# A helical minibinder on an archaeal exosome subunit

The starting design was a 68-residue minibinder that lay against its target, an exosome subunit from Archaea, using its second and third helices and the acidic loop between them. Binding here, like every structure described, was computed by a model and never measured at the bench.

Target sequence: MAILHTAMSEIKFLSIRFRAFAQATEIEERVLAAMKFASGTEEVNVTATTGHFGNPITVFETELLKAGQIKNFLGRLAEAHIPENLIGQEEERVDEECAFHFRLDKQKAYLEELALASGRDVIDVRLKVGVYPARREAAVAAIKEWLAD

Starting design: SMLEIIKILLERLKEYKGEDVEKAIYFLENILDLYDEDDEDDEIEDEADYEIIYYAIKVLEEAEEAQQ

Predicted structure:
Amino acid sequence: MAILHTAMSEIKFLSIRFRAFAQATEIEERVLAAMKFASGTEEVNVTATTGHFGNPITVFETELLKAGQIKNFLGRLAEAHIPENLIGQEEERVDEECAFHFRLDKQKAYLEELALASGRDVIDVRLKVGVYPARREAAVAAIKEWLAD
Amino acid sequence: SMLEIIKILLERLKEYKGEDVEKAIYFLENILDLYDEDDEDDEIEDEADYEIIYYAIKVLEEAEEAQQ
């Protein structure tokens, strides 16, 4: 039997990026702790920069590039029931680079809880989706199947 | 090792053309990026990765038969 154009039964994520900011008035060690908890890694890049009005801002960034790290984060996400709360939001959360976006509550992450953000104090999360051809519409379909699971 | 099998599949698949061949190459290369060759305990356990490997094997078999 010829191999038909069979879709993979399991979605494949290629990387997960995390980014958070600390304003000048924030305790940077707490933001760093929140980032380490959210990502599950100790390797967090810290960059000093300035905002639009010249105000000091610290940027915290990390990326999960290995299968074990990605699997661990996805498991923690599922245990927190976050995917269930994203159903119906797939179109607006997938970008042209086939990445799926959502935001975690930064203060709850400092308190060692994974929860979707309800305000502006967030950790940005970007999940790169493996789809071929790499078209946004294919990534949206894959995310819809993943969230319905 | 499973990573060595993936490298062999990639070398063989790159000798052929086709949409399925390109798709298999895409996913096999992504698997290689996700695993650390220096860590022998970093084993492929993900069901999605086994599905990709199986798919790539069938694509290669069909490509080889079609060239005859």

Along the binder's second helix, Glu22, Lys23, Tyr26 and Phe27 gathered around the target's Gly130, Val131 and Tyr132. Farther along, Asn30 rested on the target's Leu14, while Asp33, Leu34 and Tyr35 met its Lys66 and Ala67. The binder's Asp46 and Asp49 formed salt bridges with the target's Lys12, and the third helix ran beside target residues Met8 to Glu10.

Each new design was made from, and compared with, the parent sequence, meaning the best one found up to that point. Mutations always refer to the binder.

## The end of the second helix

The first design carried L34D, and computed binding fell sharply. Leu34 had packed against the target's Leu14, Lys66 and Ala67, with a backbone hydrogen bond to Ala67. With aspartate, the model could not place the binder reliably. A short, charged side chain is costly to pull away from water, and this site probably offered too little in return.

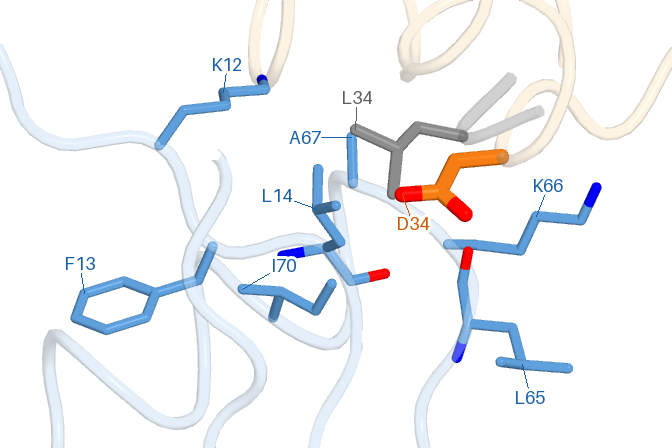
L34D beside the target's Leu14, Lys66 and Ala67, with the old side chain in gray, the new one in orange and target residues in blue. In every panel, a dashed line is a polar contact in that particular model; the description keeps to bonds found in a majority of the models.

L34E was also strongly disfavored by the calculation. Glutamate reaches one carbon farther than aspartate, yet it too left no dependable binding arrangement in place of the leucine's contacts. The shared negative charge was a plausible culprit, even with the target's Lys12 and Lys66 nearby.

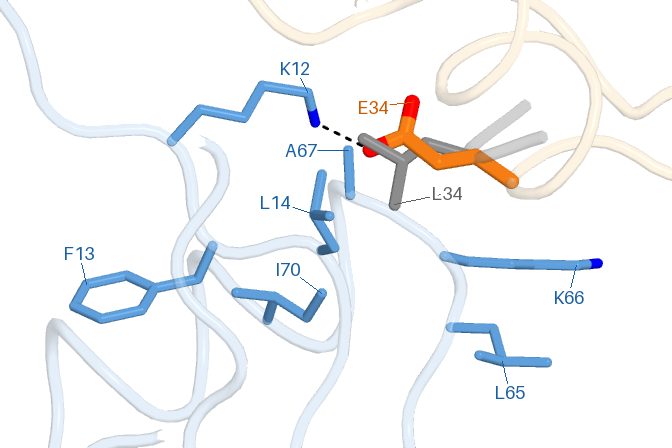
L34E among the target's Lys12, Leu14, Lys66 and Ala67.

## Around the target's Tyr132 and Met8

The pair F27Y and Y55F was predicted to bind far more weakly. The binder's Phe27 had lain on the target's Gly130 and Val131, and its Tyr55 on Met8. The mutations only added a hydroxyl to one ring and removed one from the other, yet the complex became uncertain. The old contacts did not reveal which change mattered.

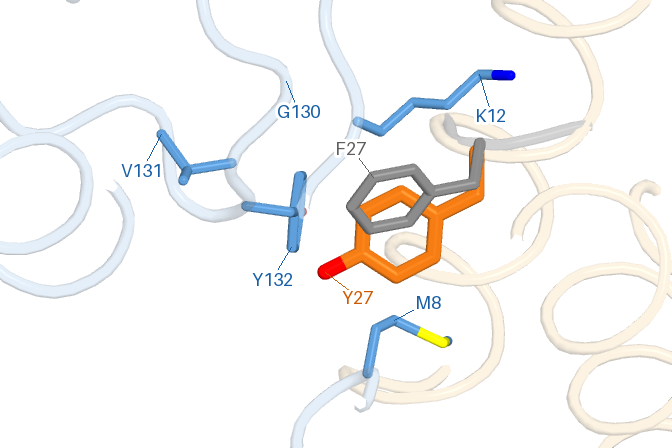
F27Y near the target's Gly130, Val131 and Tyr132.

With E22Y and K23V, computed binding went down steeply. Both original residues had leaned on the target's Tyr132, and Glu22 had hydrogen-bonded to it. No clear pose emerged for the mutant. Losing the carboxylate may have hurt, as may the arrival of valine, which is short and sits poorly in helices.

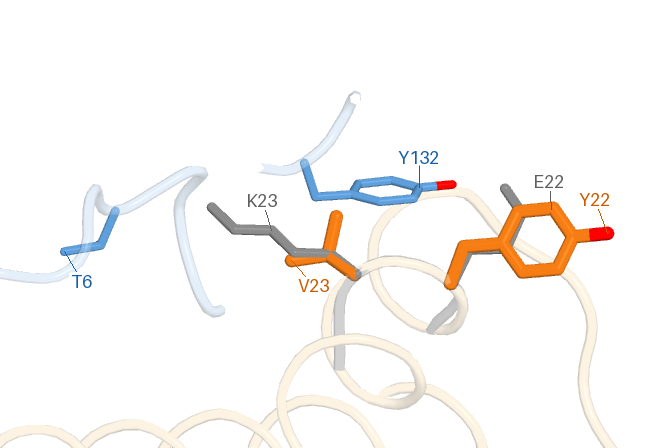
E22Y and K23V with the target's Tyr132 and Thr6.

## The acidic loop and the turn before it

The calculation heavily disfavored E45R. The binder's Glu45 had only grazed the target's Lys71, so there was little direct contact to lose, but the arginine design had no well-defined position on the target. Reversing a charge near a lysine could have turned a loose attraction into repulsion.

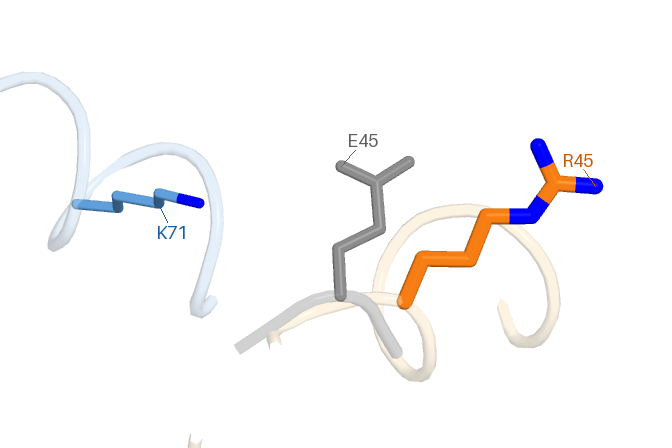
E45R and the target's Lys71.

L34F was predicted to bind much more weakly than the parent sequence. Phenylalanine preserved the nonpolar character of Leu34, but the model no longer settled on a way to dock the binder. The space among the target's Leu14, Lys66 and Ala67 may have been too tight for a rigid ring.

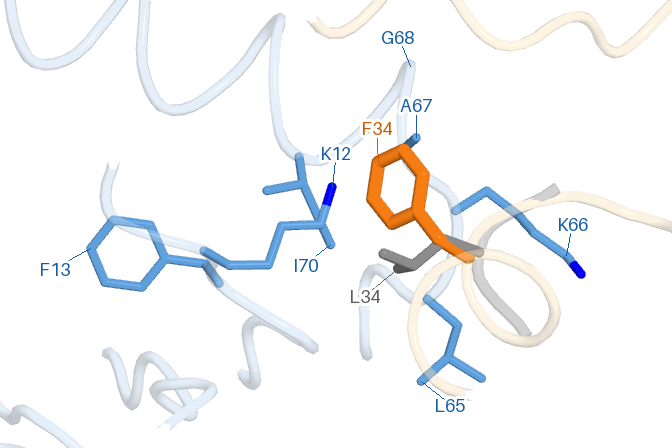
L34F next to the target's Phe13, Lys66 and Ala67.

## The third helix and the target's N-terminal stretch

Combining K23L, D49G and E51M brought a large drop in computed binding. In the binder, Lys23 had packed on the target's Tyr132, Asp49 had paired with Lys12, and Glu51 had hydrogen-bonded to Ser9. The new complex was too uncertain to read. A lost salt bridge and a helix-loosening glycine were reasonable suspects, though neither was tested alone.

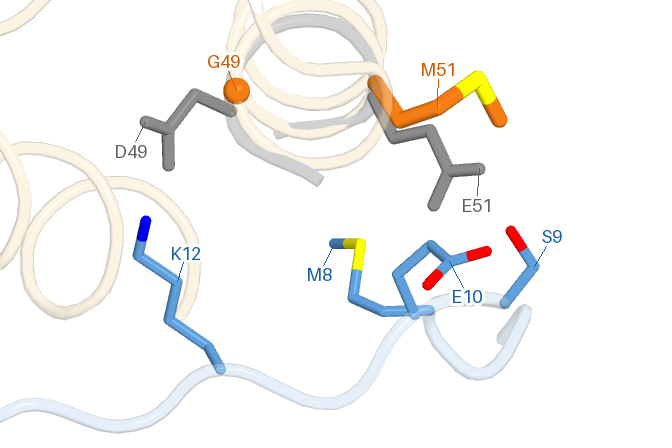
E51M and D49G facing the target's Ser9, Glu10 and Lys12.

A design with N30I and E51K was favored by the calculation. Ile30 sat on the target's Leu14 as Asn30 had, now matching one nonpolar side chain with another. Lys51 gave up the hydrogen bonds to the target's Ser9 and merely brushed Ala7, although a positive charge may have suited the neighborhood of the target's Glu10. Either mutation could have supplied the gain, and both entered the parent sequence.

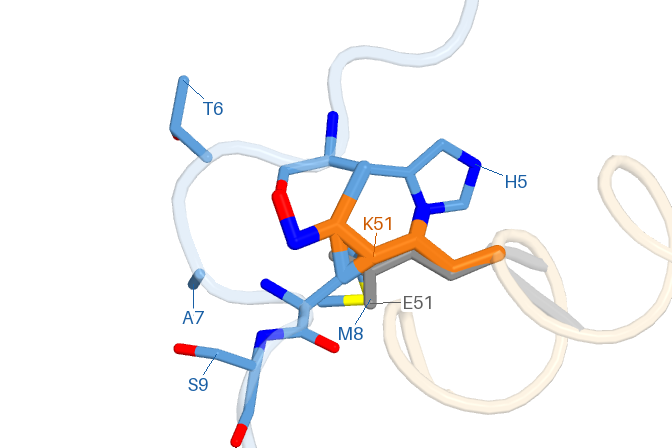
E51K alongside the target's Ala7, Met8 and Ser9.

Y55E left computed binding about where it was. In the new parent sequence, Tyr55 had no lasting contact with the target, whereas Glu55 lay against the target's Leu4 and Met8. The added contact brought no evident benefit, and the parent sequence was retained.

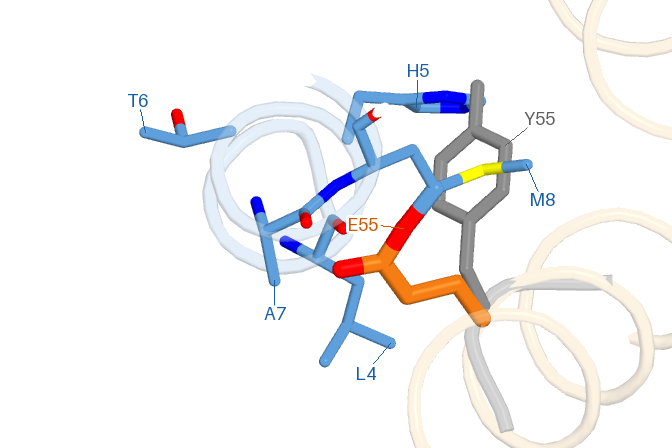
Y55E near the target's Leu4 and Met8.

The calculation was similarly indifferent to E47Q. The binder's Glu47 had made no consistent contact, and the neutral glutamine only skimmed the target's Glu10. The charge at this peripheral position seemed to matter little, so the mutation was not kept.

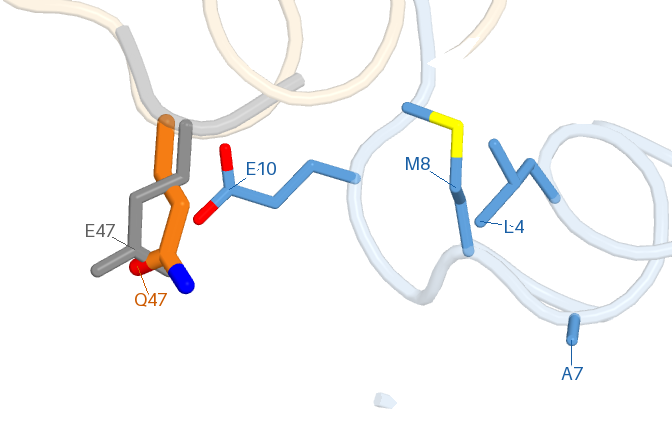
E47Q with the target's Ala7, Met8 and Glu10.

Computed binding went down with I30N, D33A and K51N. The restored Asn30 still touched the target's Leu14, but Ala33 lacked the backbone hydrogen bond that Asp33 had made with Lys66, and Asn51 drifted out of contact. Elsewhere, the binder's Leu34 regained Leu14, while Glu22 lost its packing on Tyr132 and Phe27 came away from Gly130 and Val131. The second helix appeared to have shifted, though no single mutation could be blamed.

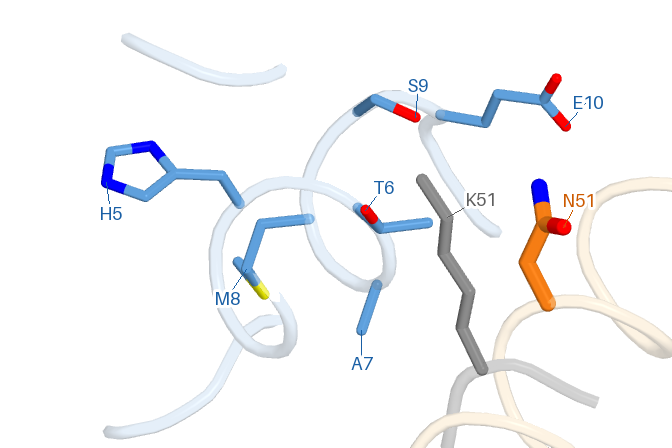
K51N beside the target's Ala7, Ser9 and Glu10.

E47F was predicted to bind about as well as the parent sequence, which stayed in place. Neither the glutamate nor the phenylalanine engaged the target steadily. A large hydrophobic ring evidently added nothing where it had no surface to lie on.

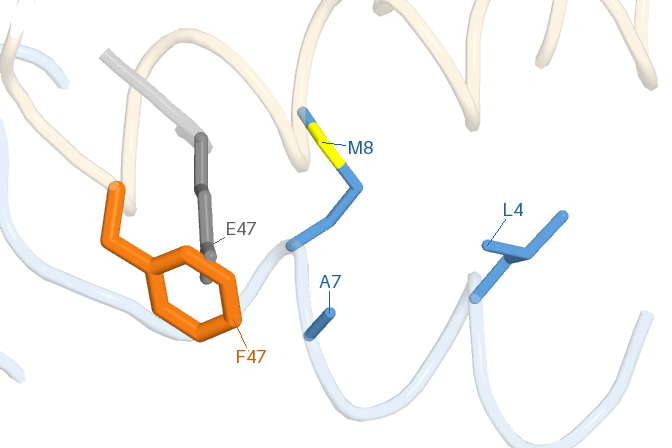
E47F with the target's Leu4, Ala7 and Met8.

## The target's Lys12 and its neighbors

With L34Q, the binder was predicted to bind more tightly. Gln34 kept the leucine's packing on the target's Lys66 and Ala67 and the backbone hydrogen bond to Ala67. It also added hydrogen bonds to the target's Lys12 and to the backbone of Phe13 and Leu14. Nearby, the binder's Phe27 gained contact with Lys12 while Asp46 lost its salt bridge there, and the binder's Lys58 reached the target's Leu4.

Glutamine is nearly the same shape as glutamate, but its amide is neutral and can donate hydrogen bonds as well as accept them. That probably let it satisfy backbone groups that leucine, phenylalanine and the acids could not, although those earlier mutations were made in a different parent sequence. Gln34 was carried forward.

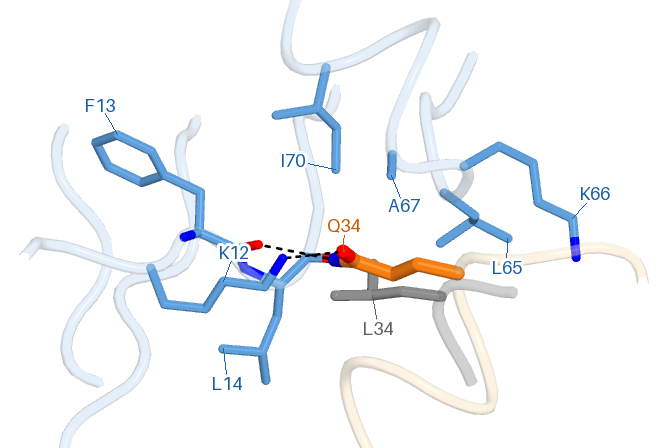
L34Q among the target's Lys12, Phe13, Leu14, Lys66 and Ala67.

E45D, A48F and Y55E together raised computed binding and became part of the parent sequence. Asp45 kept the loop's negative charge and made a backbone hydrogen bond with the target's Lys71, which Glu45 had hardly reached. Where Ala48 had only skirted the target's Glu10 and Ile11, Phe48 spread across both and onto Lys12.

There were losses too. Tyr55 had by then been resting on the target's Leu4 and Met8, and Glu55 did not, while the binder's Ile52 let go of Met8 and Lys12. Since Y55E had earlier been neutral alone, the gain more likely came from position 45, position 48 or both.

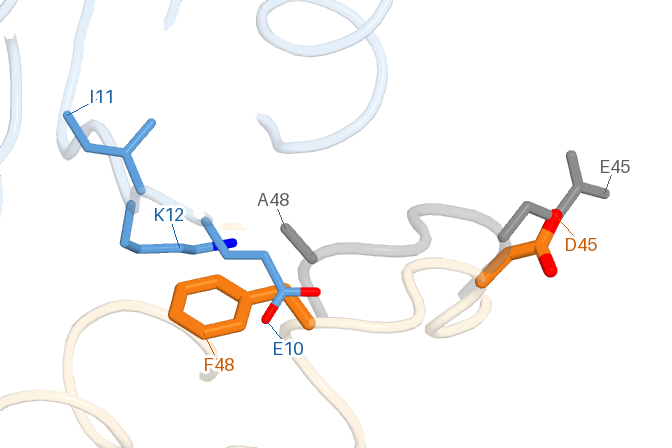
A48F and E45D, with the target's Glu10, Ile11 and Lys12.

## Along the second helix

The combination of E22D, F27I and D36N was strongly disfavored. The shorter Asp22 still touched the target's Tyr132 but no longer hydrogen-bonded to it. Ile27 failed to hold the contacts that Phe27 had made with the target's Lys12 and Gly130, and Asn36 lost the faint touch of Asp36 on Lys66. Reduced reach at positions 22 and 27 was a plausible cause.

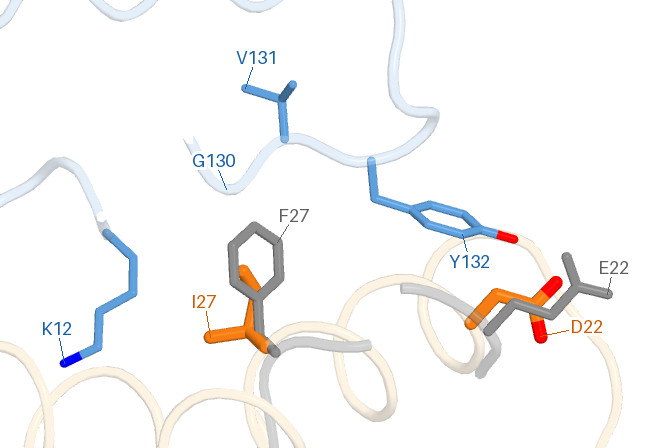
F27I and E22D opposite the target's Lys12, Gly130 and Tyr132.

Computed binding dropped a long way with E22Y, Q34A and Y35F, and the model found no trustworthy pose. Alanine could not supply the side-chain hydrogen bonds of Gln34, and tyrosine removed the carboxylate with which Glu22 had met the target's Tyr132. The binder's Tyr35, which had packed on the target's Ala67, lost only its hydroxyl. The individual costs could not be separated.

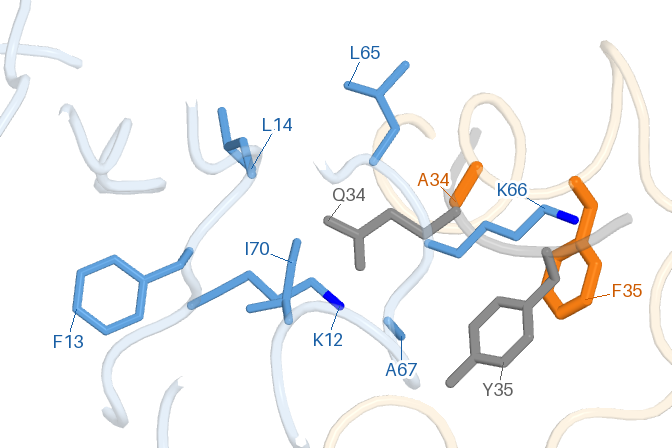
Q34A and Y35F near the target's Lys12, Leu14, Lys66 and Ala67.

A design bearing E22F, K23Y and I31L was predicted to bind more weakly. Both new rings packed on the target's Tyr132, but the hydrogen bond from Glu22 was gone. Leu31, like Ile31, made only glancing contact with the target's Lys12. The result suggested that aromatic packing did not make up for the polar interaction.

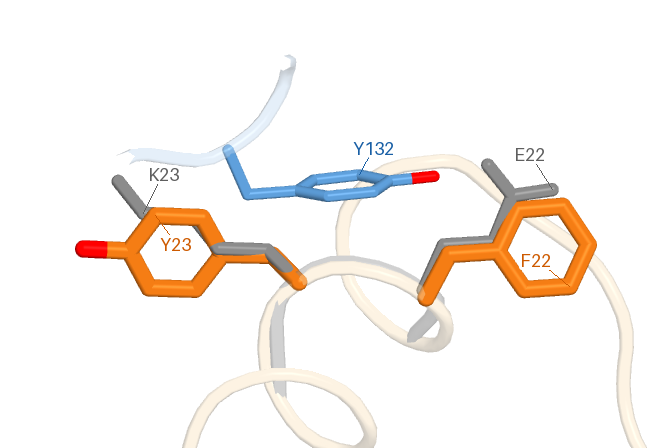
E22F and K23Y around the target's Tyr132.

## What this target wants from a binder

The best design overall carried N30I, L34Q, E45D, A48F, E51K and Y55E. It was predicted to bind far more tightly than the start, with a confidently modelled interface in which the binder's Lys51 now formed a salt bridge with the target's Glu10.

Final design: SMLEIIKILLERLKEYKGEDVEKAIYFLEIILDQYDEDDEDDEIDDEFDYKIIYEAIKVLEEAEEAQQ

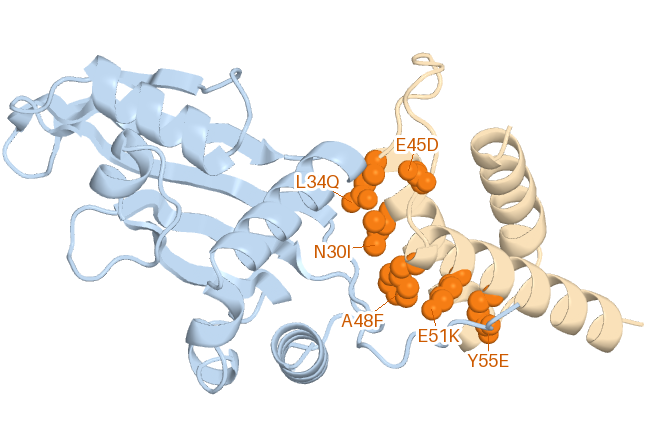
The whole final complex, with the target in pale blue, the binder in pale orange and side chains that differ from the start as orange spheres.

The predictions most clearly favored a slender, neutral amide at binder position 34, able to hydrogen-bond with the target's Lys12 to Leu14 while packing on Lys66 and Ala67. Acids and a bulky ring there were strongly disfavored. The binder's Asp33 and Tyr35 flanked this anchor, holding Lys66 and Ala67.

At the target's Gly130 to Tyr132 loop, the predictions favored keeping the binder's Glu22, Lys23 and Phe27. Every design that replaced any of them fared worse, though always with other mutations present. Tyr26, which packed along this loop and hydrogen-bonded to the backbone of Val131, was never varied.

Elsewhere, the favored designs offered nonpolar surface through Ile30 against the target's Leu14 and Phe48 across Glu10 to Lys12. They also matched charges, with acids at binder positions 45 and 49 near the target's Lys71 and Lys12, and a lysine at 51 for Glu10. Most of that evidence came from combined mutations, but arginine at 45 was strongly disfavored on its own. Positions 47 and 55 tolerated the single changes tried and offered little predicted gain.